Q: The target is an SH3b domain-containing protein from Bacillales, possibly just one domain of it. Its sequence is: MFKKVALSIASVAVAGTVLFAGQSVTEAKFYPVQKTGSGLDLRTTPTINGLRTESNIPDGTQLWLYCYVNGESYMGTKVWDYVDDNGYSGEVDYGYAPDYFIKTGSSKPVVGYCSF

The starting design is a 74-residue minibinder: NELEELLEELDKSPLSKSEKYVYKFQLYQFYGESEKMDELIEEIKKNSDDPKEVKKLAKELAKLVFEYWAAKNQ

A model of the two together, with the target as the first chain:
Amino acid sequence: MFKKVALSIASVAVAGTVLFAGQSVTEAKFYPVQKTGSGLDLRTTPTINGLRTESNIPDGTQLWLYCYVNGESYMGTKVWDYVDDNGYSGEVDYGYAPDYFIKTGSSKPVVGYCSF
Amino acid sequence: NELEELLEELDKSPLSKSEKYVYKFQLYQFYGESEKMDELIEEIKKNSDDPKEVKKLAKELAKLVFEYWAAKNQ
Repeated sequence: MFKKVALSIASVAVAGTVLFAGQSVTEAKFYPVQKTGSGLDLRTTPTINGLRTESNIPDGTQLWLYCYVNGESYMGTKVWDYVDDNGYSGEVDYGYAPDYFIKTGSSKPVVGYCSF
Repeated sequence: NELEELLEELDKSPLSKSEKYVYKFQLYQFYGESEKMDELIEEIKKNSDDPKEVKKLAKELAKLVFEYWAAKNQ
């Protein structure tokens, strides 16, 4: 029972990686960090207490924006954007950031809801 | 329920503590258990003495979130 169940969960993760093998990434979909003053942290969950995956990303840094979720309210919005840091610290790191800090030019989400 | 059965099997497994955290996070995300994910985050912080290892785990969890999302949005 356990091995079968554990392998199924791992297989879903592996299959997800394979499904993206042919996807094009030449299209630029970057938005800069804004309004942090001291830098942006990326989080594993859409919450202020989430584990940091990256820290202190400066205002103006271009992040790749994938999708949004609703999470902990911050600065009057519950919108959190799922992004990667575009290799800011050398390797690409992923995480959630409050939409407040992402300069999209719109008060509405500019990407789709994260369908997990 | 199915989640409880999977968690019970995971807890019995010979996997390392870090591996169990990774799989628990994936299970909670899959089943939409956001409060349990928050509790797991606090458990990791409480039980980990090395900030570098916590950050390494955090990067792994976030990458799995991306891979799962990417697979569903083809």

Where does it sit?

A: It covers a site of strands and loops, including target T44, T45, L51 and T53, the tyrosines Y66, Y82 and Y94, and terminal F116. Binder helix 4 supplies most contacts, helped by helices 2 and 3. All structures and outcomes here are computed predictions, not laboratory measurements.

Q: What happens with I to M at position 41 and A to S at position 58 of the binder?

A: This variant is predicted to weaken binding. Binder I41 lies against target T45, G50 and L51, and binder A58 against L51 and T53. A longer chain and a new hydroxyl may disturb that packing, but the variant has no reliable placement to confirm it.

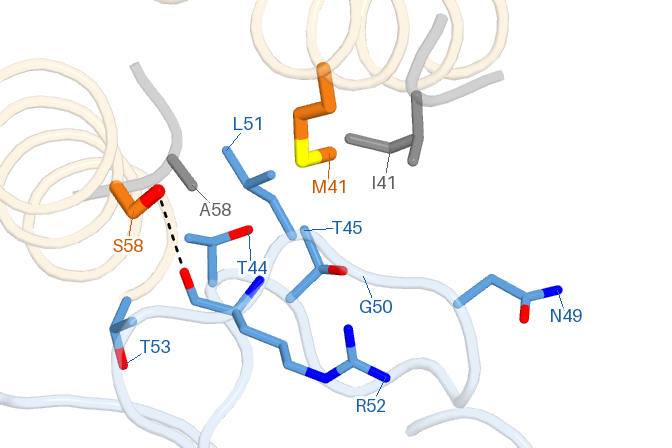
I to M at position 41 and A to S at position 58, with old side chains gray, new ones orange, and target residues including T45, L51 and T53 blue. Each close-up shows one of several predicted models, with close polar atoms joined by dashes; the text follows the consensus of the predictions, so the two can differ.

Q: And K to E at position 45 with Y to G at position 68?

A: Predicted binding weakens. Binder K45 hydrogen-bonds to the target's N49 backbone and touches L51, while binder Y68 meets target F116. The new arrangement is uncertain, though glycine removes a ring and tends to destabilize helices.

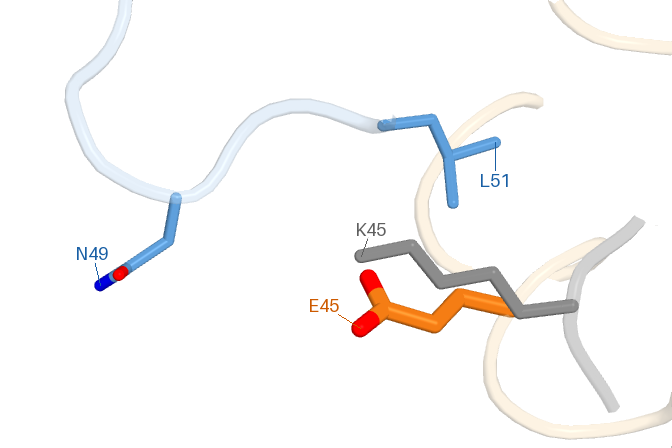
K to E at position 45, beside target N49 and L51.

Q: What about D to S at position 38 and A to F at position 62?

A: The pair is expected to weaken binding, and no dependable complex emerges. Binder D38 only grazes target T45 and T47. Binder A62 sits against target Y94, its backbone hydrogen-bonded to Y82, so phenylalanine may lack room.

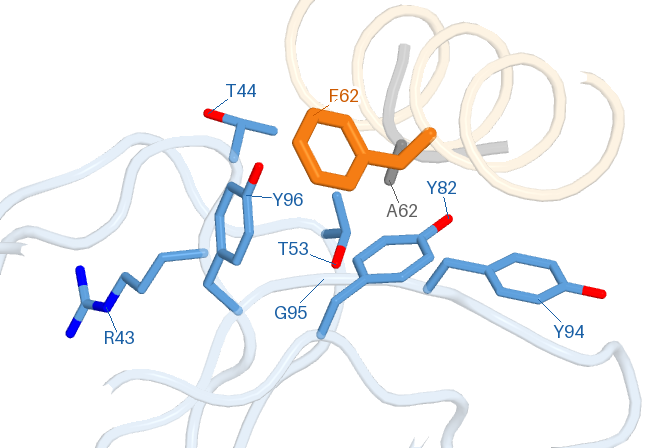
A to F at position 62, near target Y82 and Y94.

Q: How do V to F at position 54 and K to L at position 72 fare?

A: They weaken modelled binding and leave the placement unresolved. Binder V54 touches target L51, where a ring could crowd. Binder K72 lies along target F116 and hydrogen-bonds to its backbone, which a leucine side chain cannot do.

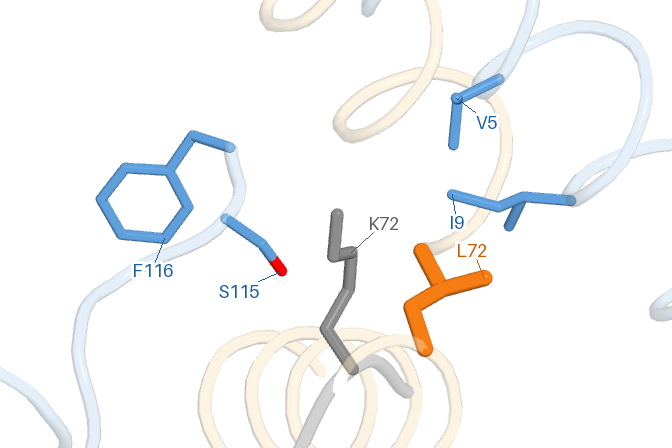
K to L at position 72, with target S115 and F116.

Q: What of I to V at position 41 with L to M at position 61?

A: Binding is predicted to strengthen greatly, making this the current lead. Binder V41 keeps target L51 but gives up T45 and G50. Where binder L61 only brushes target T44, M61 rests against L51. The binder shifts, bringing its Y23 to target A13 and its K72 to target S115. Smaller valine and flexible methionine may fit better around L51, though neither can be credited alone.

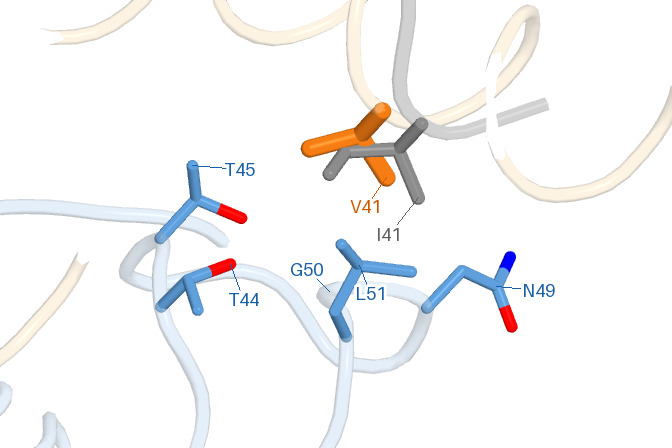
I to V at position 41, near target T45, G50 and L51.

Q: On that background, what about F to Q at position 30 and E to V at position 42?

A: These strengthen predicted binding, and both join the current lead. Binder F30 and E42 skim target K4 and N49 respectively, and neither replacement holds a steady contact. The binder moves, separating its Y23 from target A13 and its F66 from target Y82. The contacts do not explain the gain.

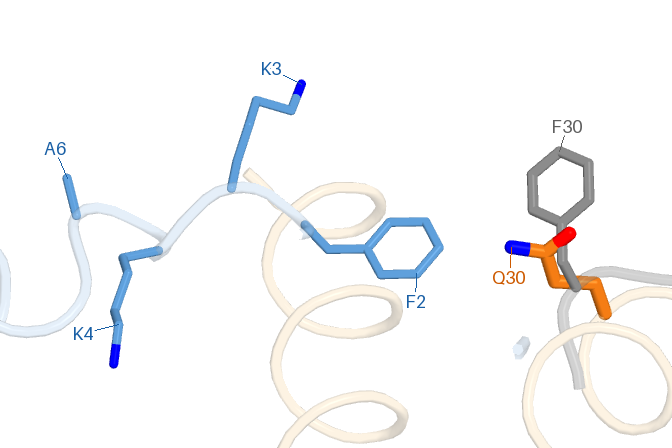
F to Q at position 30, with target F2, K3 and K4.

Q: And F to Y at position 25 with W to Y at position 69?

A: That variant is predicted to weaken binding sharply. Binder Y25 retains target T44 and T45, and binder Y69 retains target Y66, C67 and F116. They even add hydrogen bonds to the T44 and Y66 backbones, but the binder shifts and its K72 loses a bond to the target's S115 backbone. Perhaps the new bonds fail to repay burying hydroxyls and shrinking a ring.

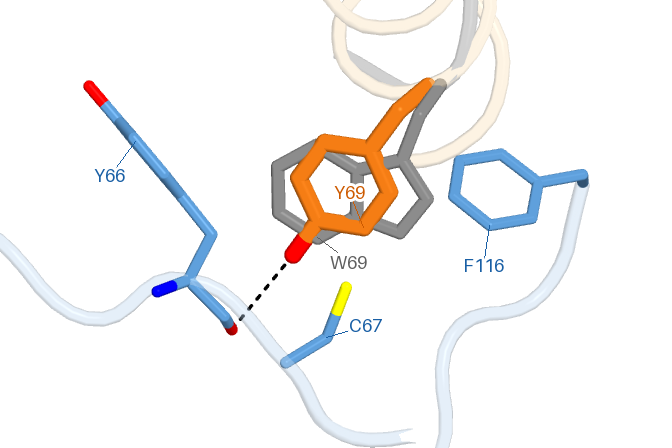
W to Y at position 69, overlaid beside target Y66, C67 and F116.

Q: What comes of A to I at position 58 and F to Y at position 66?

A: Computed binding becomes far weaker, with no trustworthy placement. Branched isoleucine may not fit where binder A58 meets target L51 and T53. Binder F66 lies against target Y66 and Y94, where an added hydroxyl could also be costly.

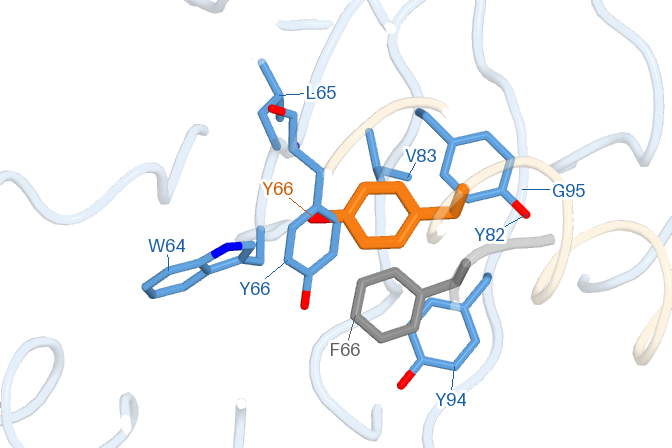
F to Y at position 66, laid onto the earlier pose near target Y66, Y82 and Y94.

Q: How about A to M at position 58 with A to E at position 70?

A: A large weakening of binding is predicted, and the new contacts are uncertain. Binder A70 has no steady target partner, so suspicion falls on methionine crowding target L51 and T53 despite its flexibility.

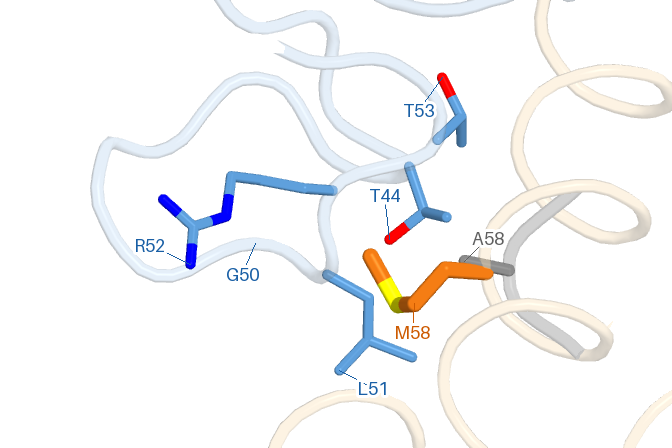
A to M at position 58, laid onto the earlier pose by target L51 and T53.

Q: What do K to D at position 63 and N to L at position 73 do?

A: They are expected to weaken binding greatly. Binder K63 leans on target Y94, which the shorter aspartate scarcely reaches. Position 73 trades a glancing contact with target S115 for one with Q23. As the binder shifts, its F66 regains target Y82, but its K55 stops packing against target E54. Losing lysine's long chain against the Y94 ring plausibly contributes.

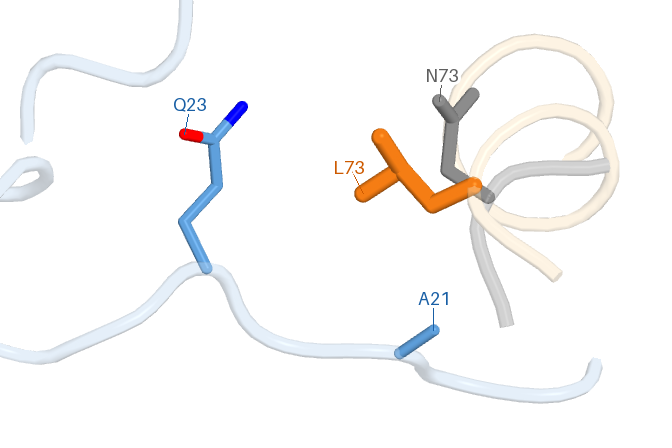
N to L at position 73, overlaid near target A21 and Q23.

Q: And A to Y at position 58 with E to Q at position 67?

A: Modelled binding weakens severely, without a credible docking. Binder E67 makes no lasting target contact, so the likelier cause is a bulky ring replacing the methyl against target L51 and T53.

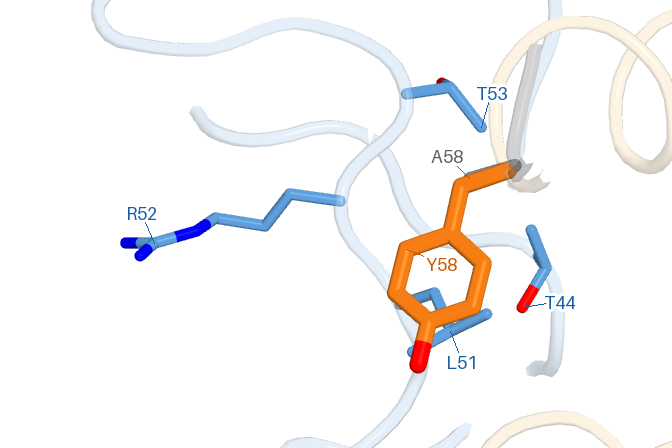
A to Y at position 58, laid onto the earlier pose beside target L51 and T53.

Q: What about A to S at position 58 and F to R at position 66?

A: The prediction is much weaker binding and no settled placement. Serine is small but brings polarity beside target L51, while arginine puts a charge where binder F66 meets target Y66 and Y94. Either could be responsible.

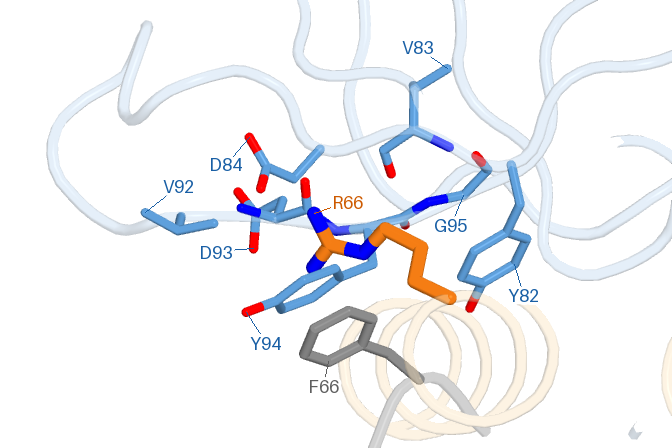
F to R at position 66, laid onto the earlier pose near target Y82 and Y94.

Q: How does V to G at position 54 with K to L at position 63 compare?

A: It is predicted to weaken binding substantially, leaving the geometry unclear. Glycine removes the side chain touching target L51 and may loosen helix 4. Leucine may not follow the target's Y94 ring as lysine does.

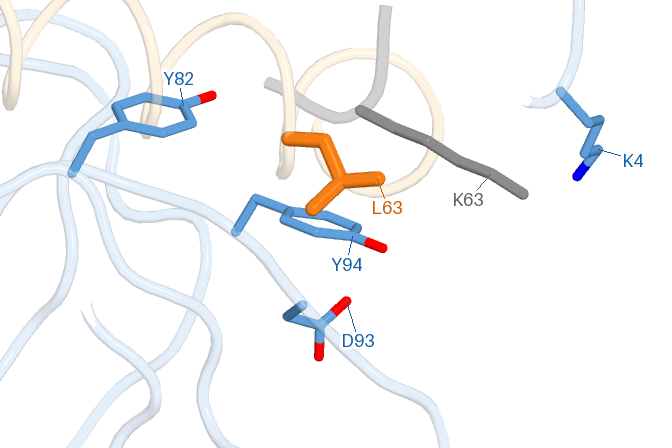
K to L at position 63, laid onto the earlier pose by target D93 and Y94.

Q: And K to Y at position 55 with A to F at position 58?

A: Together they greatly weaken predicted binding, and the complex is unresolved. Binder K55 forms a salt bridge with target E54 and a hydrogen bond to target S55. Tyrosine forfeits that charge, and phenylalanine probably overfills the space at target L51 and T53.

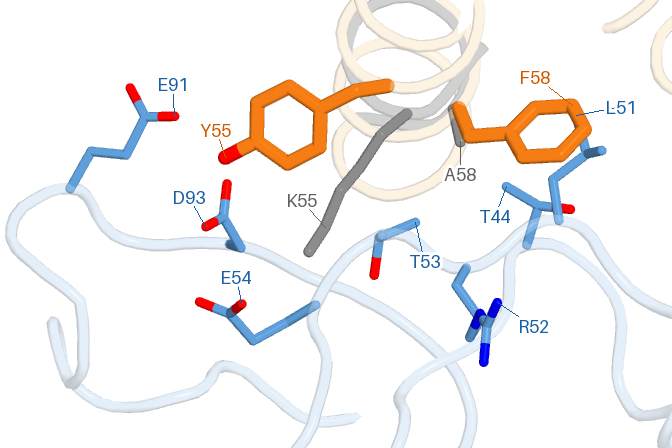
K to Y at position 55 and A to F at position 58, laid onto the earlier pose near target L51, T53 and E54.

Q: What follows from F to S at position 25 and Q to R at position 30?

A: Binding is expected to weaken. Binder F25 covers target T44 and T45, whereas serine hardly reaches T45, and position 30 still lacks a steady partner. The binder shifts: its Q26 takes over target F116 from its Q29, which moves to target V69 and Y113. Binder K45 loses its bond to target N49, and binder K55 its packing against E54. The new contacts apparently do not compensate.

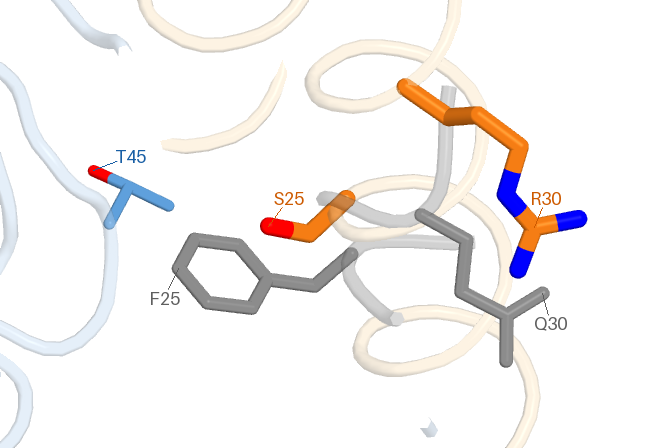
F to S at position 25 and Q to R at position 30, overlaid with target T45.

Q: What about Q to V at position 29 and L to R at position 64?

A: This variant is predicted to strengthen binding and becomes the current lead. Valine keeps glutamine's contact with target F116, and its nonpolar surface may suit that ring better. Position 64 has no steady contact either way, though arginine could help indirectly. Binder F66 regains target Y82, and the hydrogen bond to the target's S115 backbone passes from binder K72 to N73.

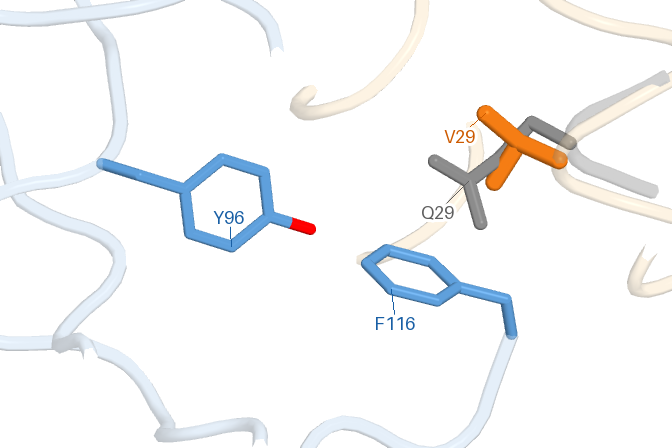
Q to V at position 29, with target Y96 and F116.

Q: And V to I at position 41 with F to K at position 66?

A: Computed binding weakens. Isoleucine still meets target L51, and lysine touches target Y66, Y82 and Y94 as phenylalanine does, so the contacts alone give no reason. A ring may suit those tyrosines better, or isoleucine may crowd L51.

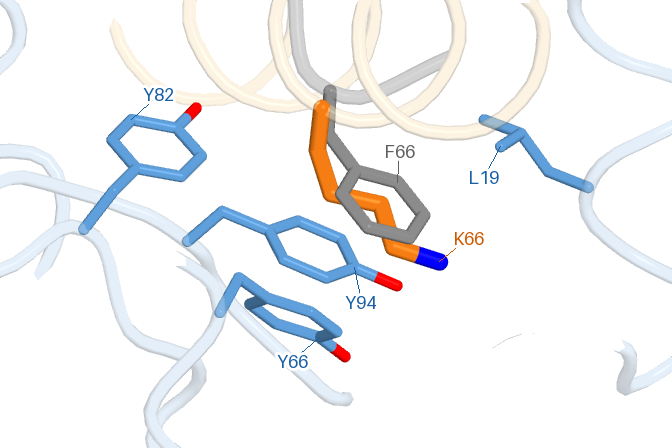
F to K at position 66, overlaid among target Y66, Y82 and Y94.

Q: Which design comes out best?

A: The current lead, carrying V29, Q30, V41, V42, M61 and R64, is predicted to bind far more strongly than the start, with a confidently modelled interface. Its sequence is: NELEELLEELDKSPLSKSEKYVYKFQLYVQYGESEKMDELVVEIKKNSDDPKEVKKLAKEMAKRVFEYWAAKNQ

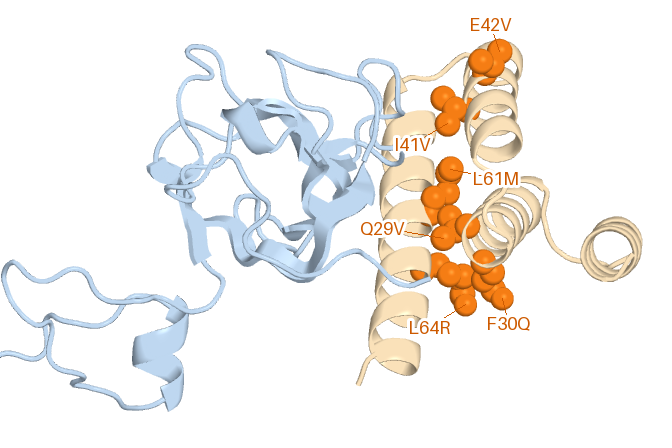
The whole final complex, with the target pale blue, the binder pale orange, and side chains differing from the start as orange spheres.

Q: So what does this target want from a binder?

A: The predictions favor a close nonpolar fit around target L51, from binder V41, I44, V54, A58 and M61. Position 58 appears to need alanine's small, nonpolar side chain. Binder A62 likewise seems best kept small beside target Y82 and Y94.

They also favor binder F25 on target T44 and T45, binder F66 among the target's tyrosines, and binder W69 across target Y66, C67 and F116. Binder V29, V65, Y68 and K72 further surround F116. Lysines supply reach and charge: binder K55 and K59 pair with target E54 and D93, binder K45 bonds to the target backbone, and binder K63 lies on target Y94.

The predictions argue against bulk at binder positions 58 and 62, glycine at contact positions, added hydroxyls or charges at 25, 66 and 69, and replacing the contacting lysines. Since every variant pairs two changes, each single-position preference remains an inference.